User: The target is a bacterial sugar acetyltransferase.

Target sequence: MTLARYVILGAGGHGRVLLSMLRALTGEVIGIVDVNPALKGKTVDDARVLGTDDVLETLDRTVLLVNGIGSVGSTERRQSAFESAKAKGFTFATVVHPRSIVDAATVLEEGSQVFAGAIVQTGSLIGANTILNSGATIDHDCRIARHCHIAPGSVLSGHVSVGGGTHIGAGATVIQGVTIGAGCVVGAGSVVIGDLPTGSKVVGSPAKPL

Starting minibinder: RVLEALGATLEERNGILYAFVPKDRYTRDDYRRIRPEYQILVIAIVPNERGEEDVLLVLRPRAPR

In silico complex, binder last:
């Protein structure tokens, strides 16, 4: 029986963190796929870059994908890579760092990623392809939609909803009961005290539109 | 053990346990029953040798309490 074989999408810093984590789990990382054709055949942290995403056409569909494309504001590249690979018949692994705390009464959808020190409290749902980055806290009964990035050290209080493709910046705080629409960008260190419509870009404490 | 009751196929490598549970027999309540004994590190849907699907769970045993 072949245990688990992984291919990482993206050779950047997020992908390197996932590579390190998967190796600690004794998983076989076959290689990395990156859109930059100049990386083909090169190595990143001792993993081979197999080529661009056209390599996926040649891979056995039993290989588990891990989305190593992060975001600093826009989540569109990460979402596009996930959707394209799903259309080709691949499955993404849900990966949970051994030093995270995830309550038993949570839902982690396909390809969600929970990093070191992250906390997910009871009743919360983490949508597909969503990143809960290092030290992020998701309190009780939150609903985080797909393709989101909850960046390092951010805190979502209880009953927070976050629409798809939203980026919550590092160290940001969202108070209880807030609804954040899809495609929002919350600046690092911001304090969100009220609902944000779809497409909002906010910064500050309290957070204000840019 | 809870994994054997689920009909899991088990493999171990370097203290990491790989459990393959038939997808049609795996429920959310089973997730909750596994959590006290094991830290769940990876969850994925994988094909099996019969052309059906399994849930793969990559697990680390928790220390005794």
């Amino acid at each position: 029986m072949t245990l688990a074989r992984y291919v990482i999408l993206g050779a950047g810093g997020h992908g390197r963190v996932l590579l390190s984590m998967l190796r600690a789990l004794t998983g076989e990382v076959i290689g990395i796929v990156d859109v930059n054709p100049a990386l083909k055949g090169k190595t990143v942290d001792d993993a081979r870059v197999l080529g661009t995403d056209d390599v996926l056409e040649t891979l056995d569909r039993t290989v588990l994908l891990v989305n190593g494309i992060g975001s600093v504001g826009s989540t569109e590249r990460r979402q596009s890579a996930f959707e394209s690979a799903k259309a080709k018949g691949f499955t993404f692994a849900t990966v949970v760092h051994p030093r995270s705390i995830v309550d038993a009464a949570t839902v982690l959808e396909e390809g969600s990623q929970v990093f070191a020190g992250a906390i997910v409290q009871t009743g919360s749902l983490i949508g597909a392809n969503t990143i809960l980055n290092s030290g992020a806290t998701i309190d009780h009964d939150c609903r985080i939609a797909r393709h989101c990035h909850i960046a390092p050290g951010s805190v979502l209080s209880g009953h927070v909803s976050v629409g798809g493709g939203t980026h919550i910046g590092a160290g940001a705080t969202v108070i209880q009961g807030v609804t954040i629409g899809a495609g929002c960008v919350v600046g690092a260190g911001s304090v969100v005290i009220g609902d944000l419509p779809t497409g909002s870009k906010v910064v500050g404490s309290p957070a204000k539109p840019l | 053990r809870v994994l054997e009751a689920l009909g899991a196929t088990l493999e171990e490598r370097n203290g990491i346990l790989y459990a393959f549970v038939p997808k049609d027999r795996y429920t959310r309540d089973d997730y909750r029953r596994i959590r006290p004994e094991y830290q769940i590190l990876v969850i994925a849907i994988v094909p099996n040798e019969r052309g059906e699907e399994d849930v793969l769970l990559v697990l680390r045993p928790r220390a005794p309490r």

Advisor: All structures here are modeled, so every effect on binding is a prediction rather than a measurement.

User: What do p.Phe20Trp, p.Arg32Leu, p.Ile40Met and p.Pro47Tyr do to the binder?

Advisor: Together they are predicted to be strongly deleterious. Originally, Phe20 rests against target Met1 and Leu3, Arg32 against target Ala104 and Ala105, and Pro47 against target Thr62. The mutant has no reliable docking position, so the cause is unclear.

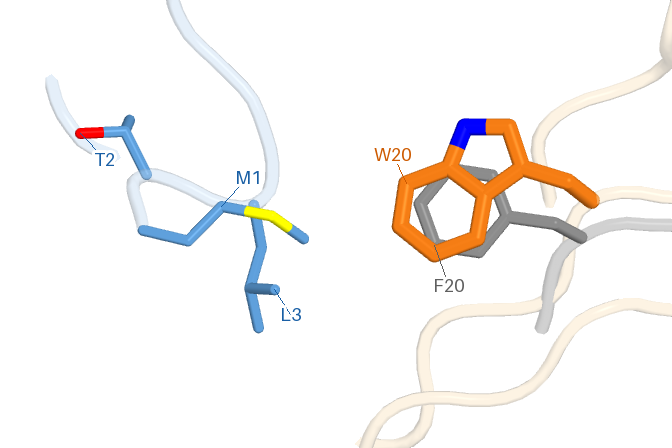
Binder p.Phe20Trp near target Met1, Thr2 and Leu3, with the old side chain gray, the new one orange and target residues blue. Each close-up shows one of several predicted models, with close polar atoms joined by dashes; the text goes by what most predictions agree on, which may be fewer bonds.

User: How about p.Asn14Tyr, p.Tyr18Leu, p.Gln39Glu and p.Val42Leu?

Advisor: This mutant badly underperforms in silico and cannot be placed with confidence. In the baseline, Tyr18 hydrogen-bonds to target Thr26 and the Leu25 backbone, and Gln39 to the target Pro98 backbone. Neither leucine nor charged glutamate can donate such side-chain bonds, which may contribute.

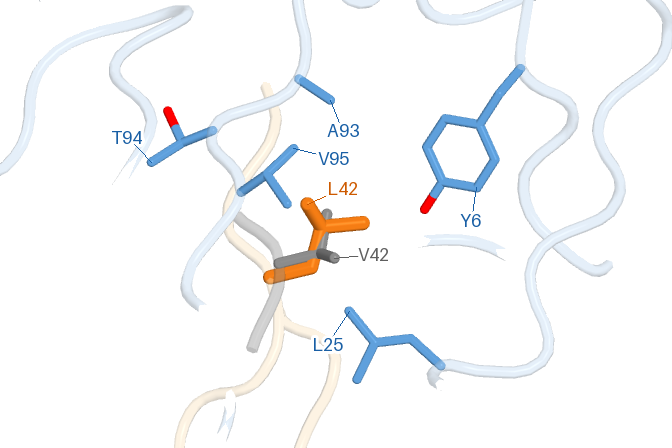
Binder p.Val42Leu with target Tyr6, Leu25, Ala93, Thr94 and Val95.

User: And p.Asn14Ser, p.Gln39Leu and p.Ile45Val?

Advisor: They are predicted to be neutral, so the baseline stays. Positions 14 and 45 remain peripheral. Leu39 gives up the hydrogen bond to target Pro98, while binder Arg35 gains packing on target Val102, so that bond appears dispensable here.

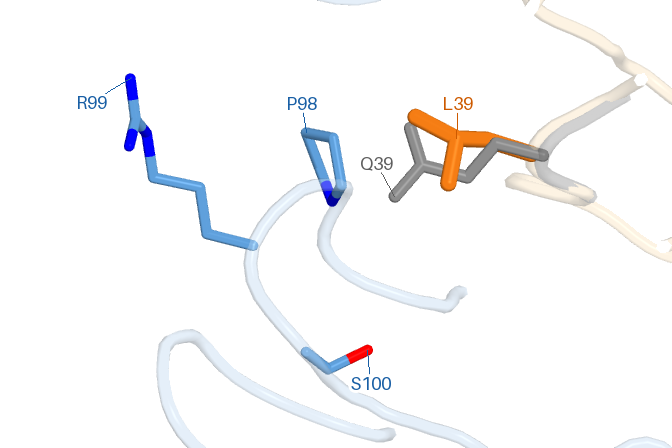
Binder p.Gln39Leu with target Pro98, Arg99 and Ser100.

User: What follows from p.Phe20Trp, p.Arg28Ala and p.Gln39Phe?

Advisor: The combination is predicted to be harmful. Trp20 keeps target Met1 but loses Leu3. Ala28, in the binder's second helix, lacks arginine's reach to target Ala105 and Val107, and Phe39 leaves target Pro98. Any of these losses could matter.

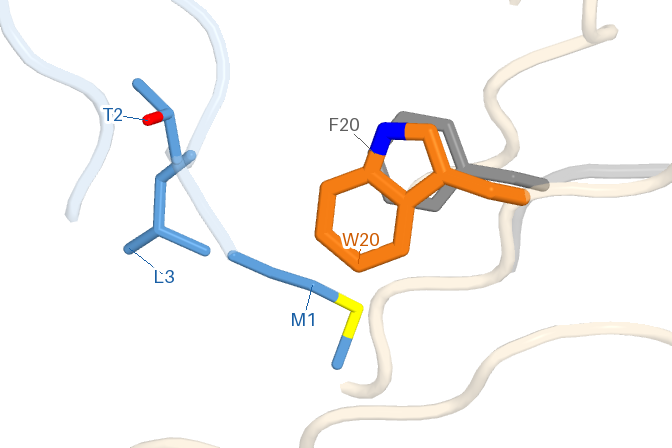
Binder p.Phe20Trp with target Met1, Thr2 and Leu3.

User: What about p.Arg13Gln, p.Gln39Trp and p.Leu56Trp?

Advisor: They are predicted to be highly deleterious, with no dependable model of the complex. Arg13 lies against target Leu3 in the baseline. Replacing it while adding two bulky tryptophans may upset the fit, but there are no contacts to confirm that.

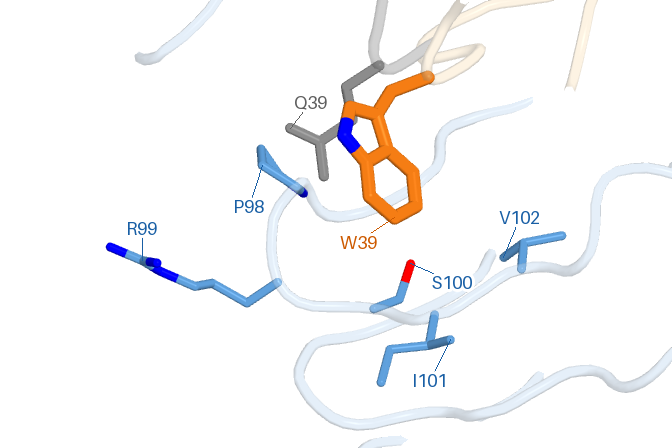
Binder p.Gln39Trp with target Pro98 through Val102.

User: What does p.Tyr31His do alone?

Advisor: It outperforms in silico and becomes the baseline. Tyr31, in the second helix, packs on target Ala104, which the smaller histidine only grazes. Binder Arg35 trades its hydrogen bond to target Val102 for bonds to target Ala104 and Thr106, while Arg32 slips off Ala104. The smaller ring may let the helix settle better against this loop.

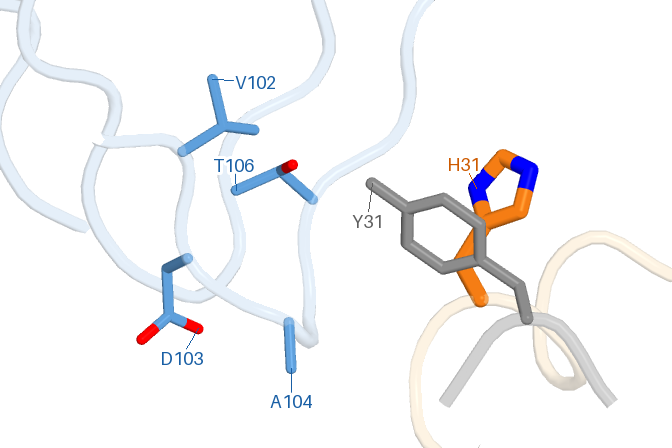
Binder p.Tyr31His with target Val102, Asp103, Ala104 and Thr106.

User: How do p.Thr9Arg, p.Tyr18His, p.Val42Ile and p.Ile45Asp fare?

Advisor: They are predicted to be beneficial, and all carry forward. In the third strand, Ile42's extra carbon turns glancing contact into packing on target Tyr6 and Leu25. His18, in the second strand, drops the bond to target Leu25 but keeps Leu3 packing and the Thr26 bond. Binder Arg13 and Ile16 also reach target Thr26, while Arg9 and Asp45 stay marginal. Better hydrophobic filling is a plausible reason, though no substitution is isolated.

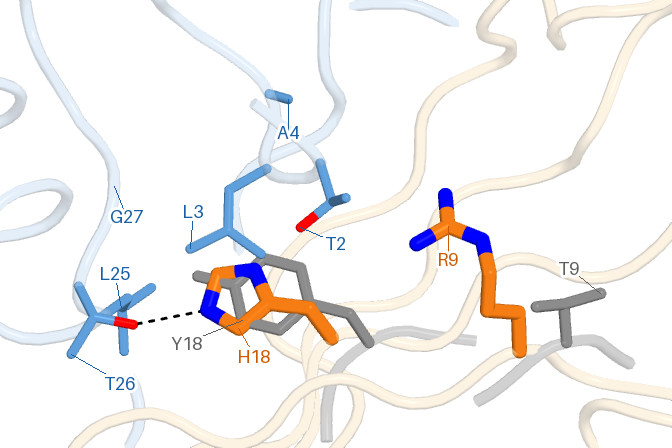
Binder p.Tyr18His and p.Thr9Arg with target Thr2 through Ala4 and Leu25 through Gly27.

User: And p.Phe20Ile by itself?

Advisor: It is predicted to be harmful. Phe20 only brushes target Thr2 and Leu3 in this baseline, whereas Ile20 packs on target Met1. The contacts do not explain the decline.

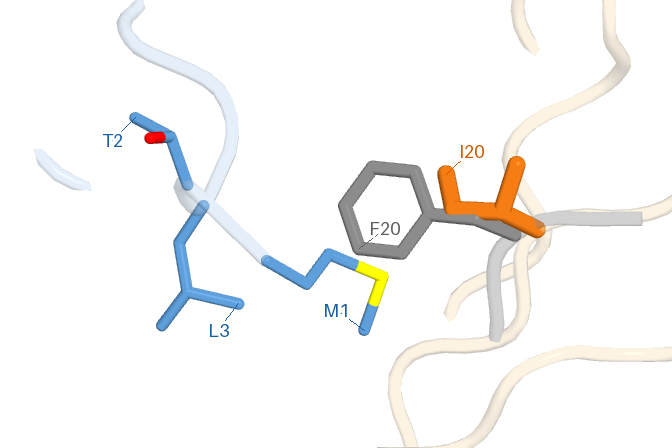
Binder p.Phe20Ile with target Met1, Thr2 and Leu3.

User: What happens with p.Arg9Gln, p.Arg13Lys, p.Gln39Asn and p.Ile42Ala?

Advisor: The mutant underperforms by a wide margin in silico. Ala42 is too short to pack on target Tyr6 and Leu25, Asn39 leaves target Pro98, Lys13 leaves target Leu3, and His18 loses its bond to target Thr26. New contacts, Gln9 with target Met1 and Val58 with target Leu25, apparently cannot compensate.

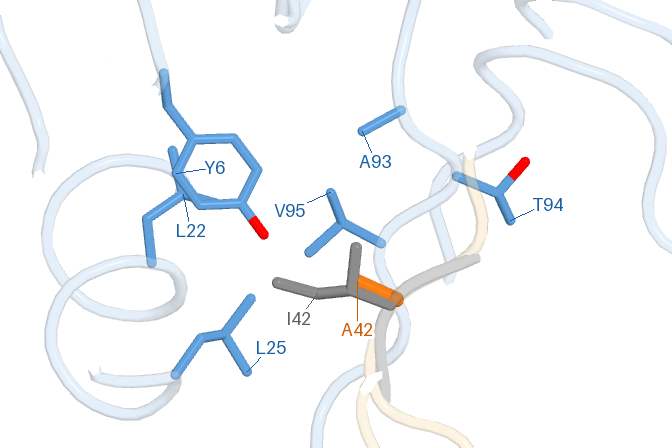
Binder p.Ile42Ala with target Tyr6, Leu22, Leu25 and Ala93 through Val95.

User: Does p.Pro47Glu change anything?

Advisor: It is predicted to be neutral and is not kept. Glu47 loses proline's packing on target Thr62, while binder Phe20 picks up target Met1. The contact at this end of the strand seems minor.

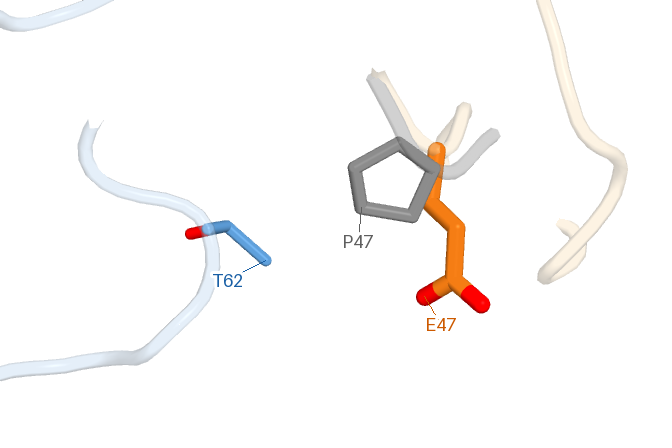
Binder p.Pro47Glu with target Thr62.

User: How about p.Arg13Lys, p.Ile43Asn, p.Ala44Gly and p.Pro47Ala?

Advisor: These are predicted to be harmless but no improvement, so the baseline stands. Packing thins at all four positions, including Ala44's on target Leu64 and Ala93. However, Asn43 keeps the backbone hydrogen bond to target Thr94. Binder Phe20, Asp45 and Leu56 also gain contacts with target Leu3, Thr91 and Ala4, respectively, perhaps offsetting the losses.

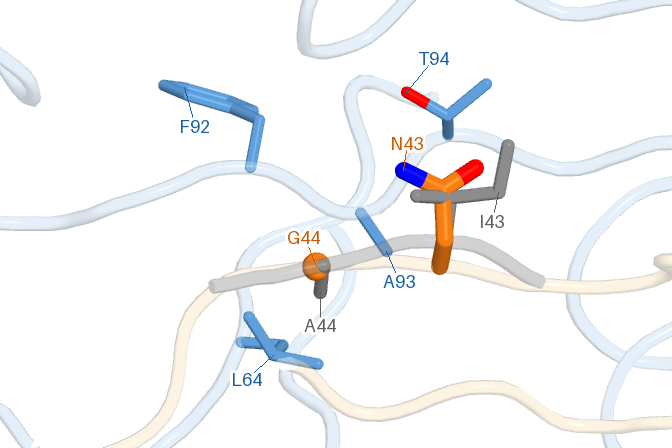
Binder p.Ile43Asn and p.Ala44Gly with target Leu64, Phe92, Ala93 and Thr94.

User: And p.Arg13Asp, p.Ile42Ala and p.Arg60Thr?

Advisor: The set is predicted to be deleterious. Ala42 again gives up packing on target Tyr6 and Leu25, which suggests this patch favors a larger hydrophobic group. Other losses complicate that reading: Asp13 leaves target Thr26, Glu11 leaves target Leu3, and Thr60 no longer grazes target Pro98.

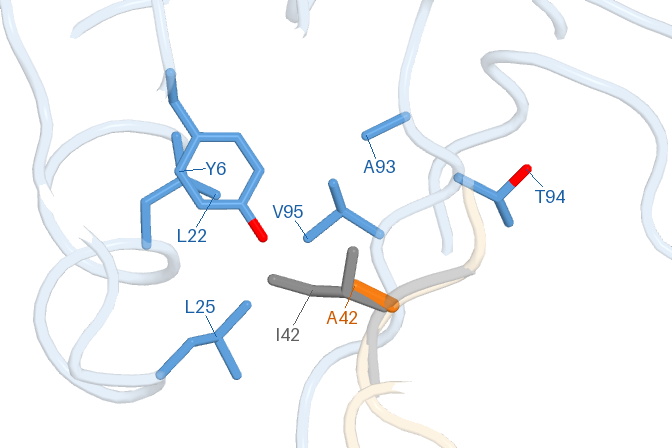
Binder p.Ile42Ala with target Tyr6, Leu22, Leu25 and Ala93 through Val95.

User: What comes of p.Arg35Ala, p.Pro36Glu and p.Leu41Tyr?

Advisor: They are predicted to be helpful and form the new baseline. Like leucine, Tyr41 packs on target Leu25 and Pro98 and pairs its backbone with target Val96. Ala35 still touches target Ala104 but forfeits arginine's hydrogen bonds to that loop. Binder Arg32 regains Ala104, and Ile16 leaves target Thr26. The broader ring at 41, or removing proline from the helix, might help, but the contacts do not settle it.

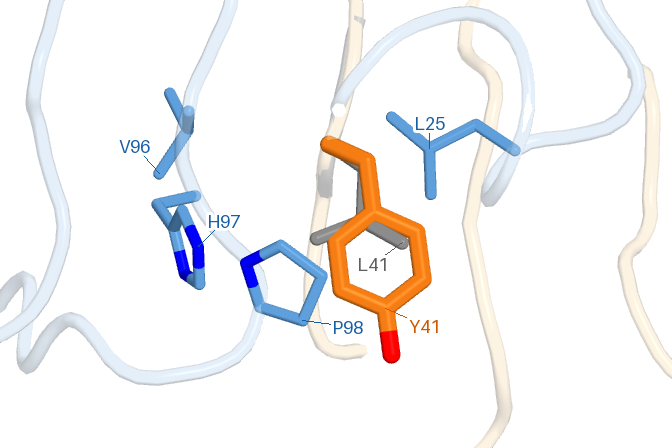
Binder p.Leu41Tyr with target Leu25, Val96, His97 and Pro98.

User: What about p.Glu11Asp, p.His18Phe, p.Ile40Gln and p.Leu56Gln?

Advisor: A strongly harmful effect is predicted. Phe18 keeps target Leu3 but cannot hydrogen-bond to Thr26, and Asp11 shifts from target Leu3 to Met1. Binder Arg32 and Ile43 lose some packing too. Gln56 adds hydrogen bonds to target Ala4 and Tyr6, but burying a polar group may cost as much as they return.

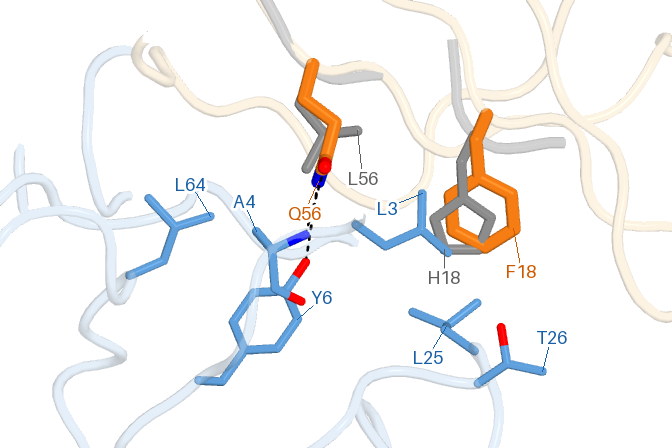
Binder p.His18Phe and p.Leu56Gln with target Leu3, Ala4, Tyr6, Leu25, Thr26 and Leu64.

User: And p.Tyr41Trp, p.Ile43Thr, p.Asp45Tyr and p.Pro47Gln?

Advisor: This mutant underperforms in silico. Trp41 retains tyrosine's contacts and Tyr45 stays peripheral, while Thr43 and Gln47 lose packing on target Thr94 and Thr62. Similar losses were tolerated earlier, so the cause is uncertain.

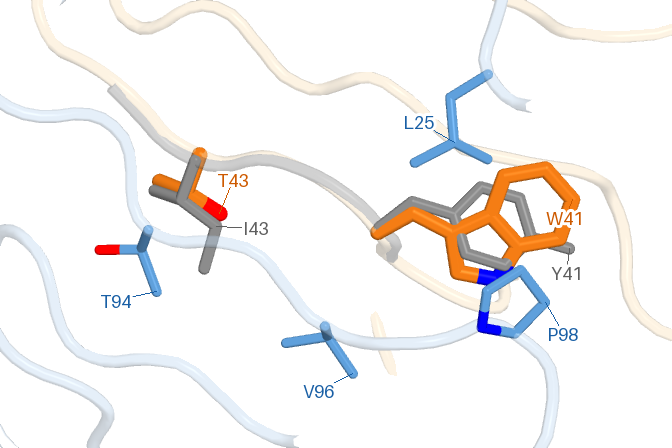
Binder p.Tyr41Trp and p.Ile43Thr with target Leu25, Thr94, Val96 and Pro98.

User: How do p.His18Ala, p.Phe20Tyr, p.Ala35Tyr and p.Val58Ile compare?

Advisor: They are predicted to be severely deleterious. Ala18 loses the bond to target Thr26 and most contact with Leu3. Tyr35 gains contacts along target Val102 to Ala104, but Arg32 leaves target Ala105, Ile42 trades target Tyr6 for Val95, and Ile43 stops packing on target Thr94. The added bulk may shift the binder, compounding the loss at 18.

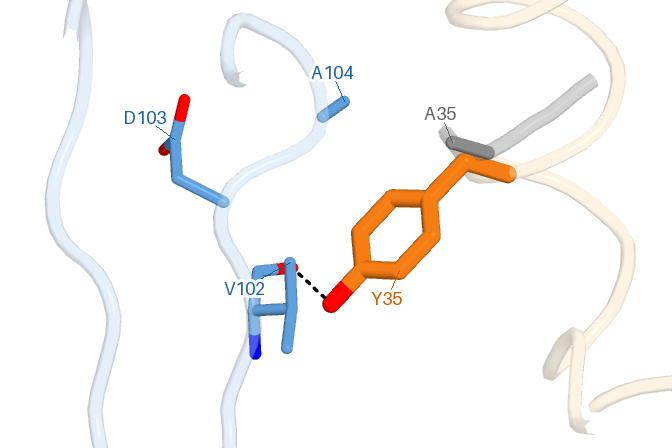
Binder p.Ala35Tyr with target Val102, Asp103 and Ala104.

User: What do p.Arg25Glu, p.Ile43Gln and p.Leu56Tyr do?

Advisor: They are predicted to be neutral and are not adopted. Binder position 25 makes no lasting target contact with either charge. Gln43 keeps the backbone bond to target Thr94 but loses packing, possibly balanced by Tyr56 settling on target Ala4 and Leu64.

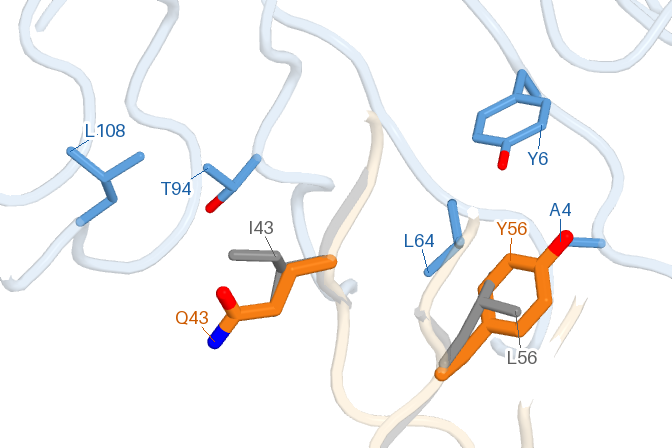
Binder p.Ile43Gln and p.Leu56Tyr with target Ala4, Tyr6, Leu64, Thr94 and Leu108.

User: Which design is best overall, and what does this target want?

Advisor: The best carries p.Thr9Arg, p.Tyr18His, p.Tyr31His, p.Arg35Ala, p.Pro36Glu, p.Leu41Tyr, p.Val42Ile and p.Ile45Asp. It far outperforms the start in silico, with a confidently modeled interface.

Final sequence: RVLEALGARLEERNGILHAFVPKDRYTRDDHRRIAEEYQIYIIADVPNERGEEDVLLVLRPRAPR

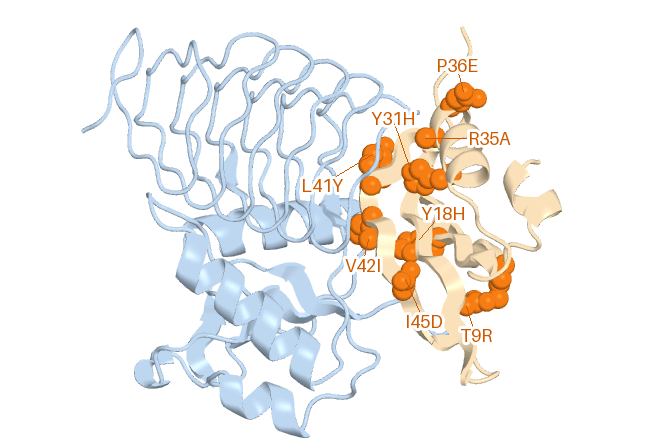
The final complex, with the target pale blue, the binder pale orange and side chains that differ from the start as orange spheres.

The predictions favor a binder strand paired with the target's, through backbone bonds from positions 41 and 43 to target Val96 and Thr94. Hydrophobic side chains flank that pairing: Tyr41 on target Leu25 and Pro98, Ile42 on target Tyr6 and Leu25, and Ala44 and Val46 on target Leu64.

At 18, they favor a ring that both packs on target Leu3 and hydrogen-bonds to Thr26, as histidine does. Along the helix, they favor His31 over tyrosine and accept a small residue at 35, with Arg28 and Arg32 lying against the target's Ala104 to Val107 loop. Positions 43 and 47 tolerate some polar replacements.

They lean against alanine at 42, losing the hydrogen bond at 18, replacing Phe20 and putting aromatics at 39. Of these, only p.Phe20Ile is tested alone, so the rest are inferences from combined substitutions.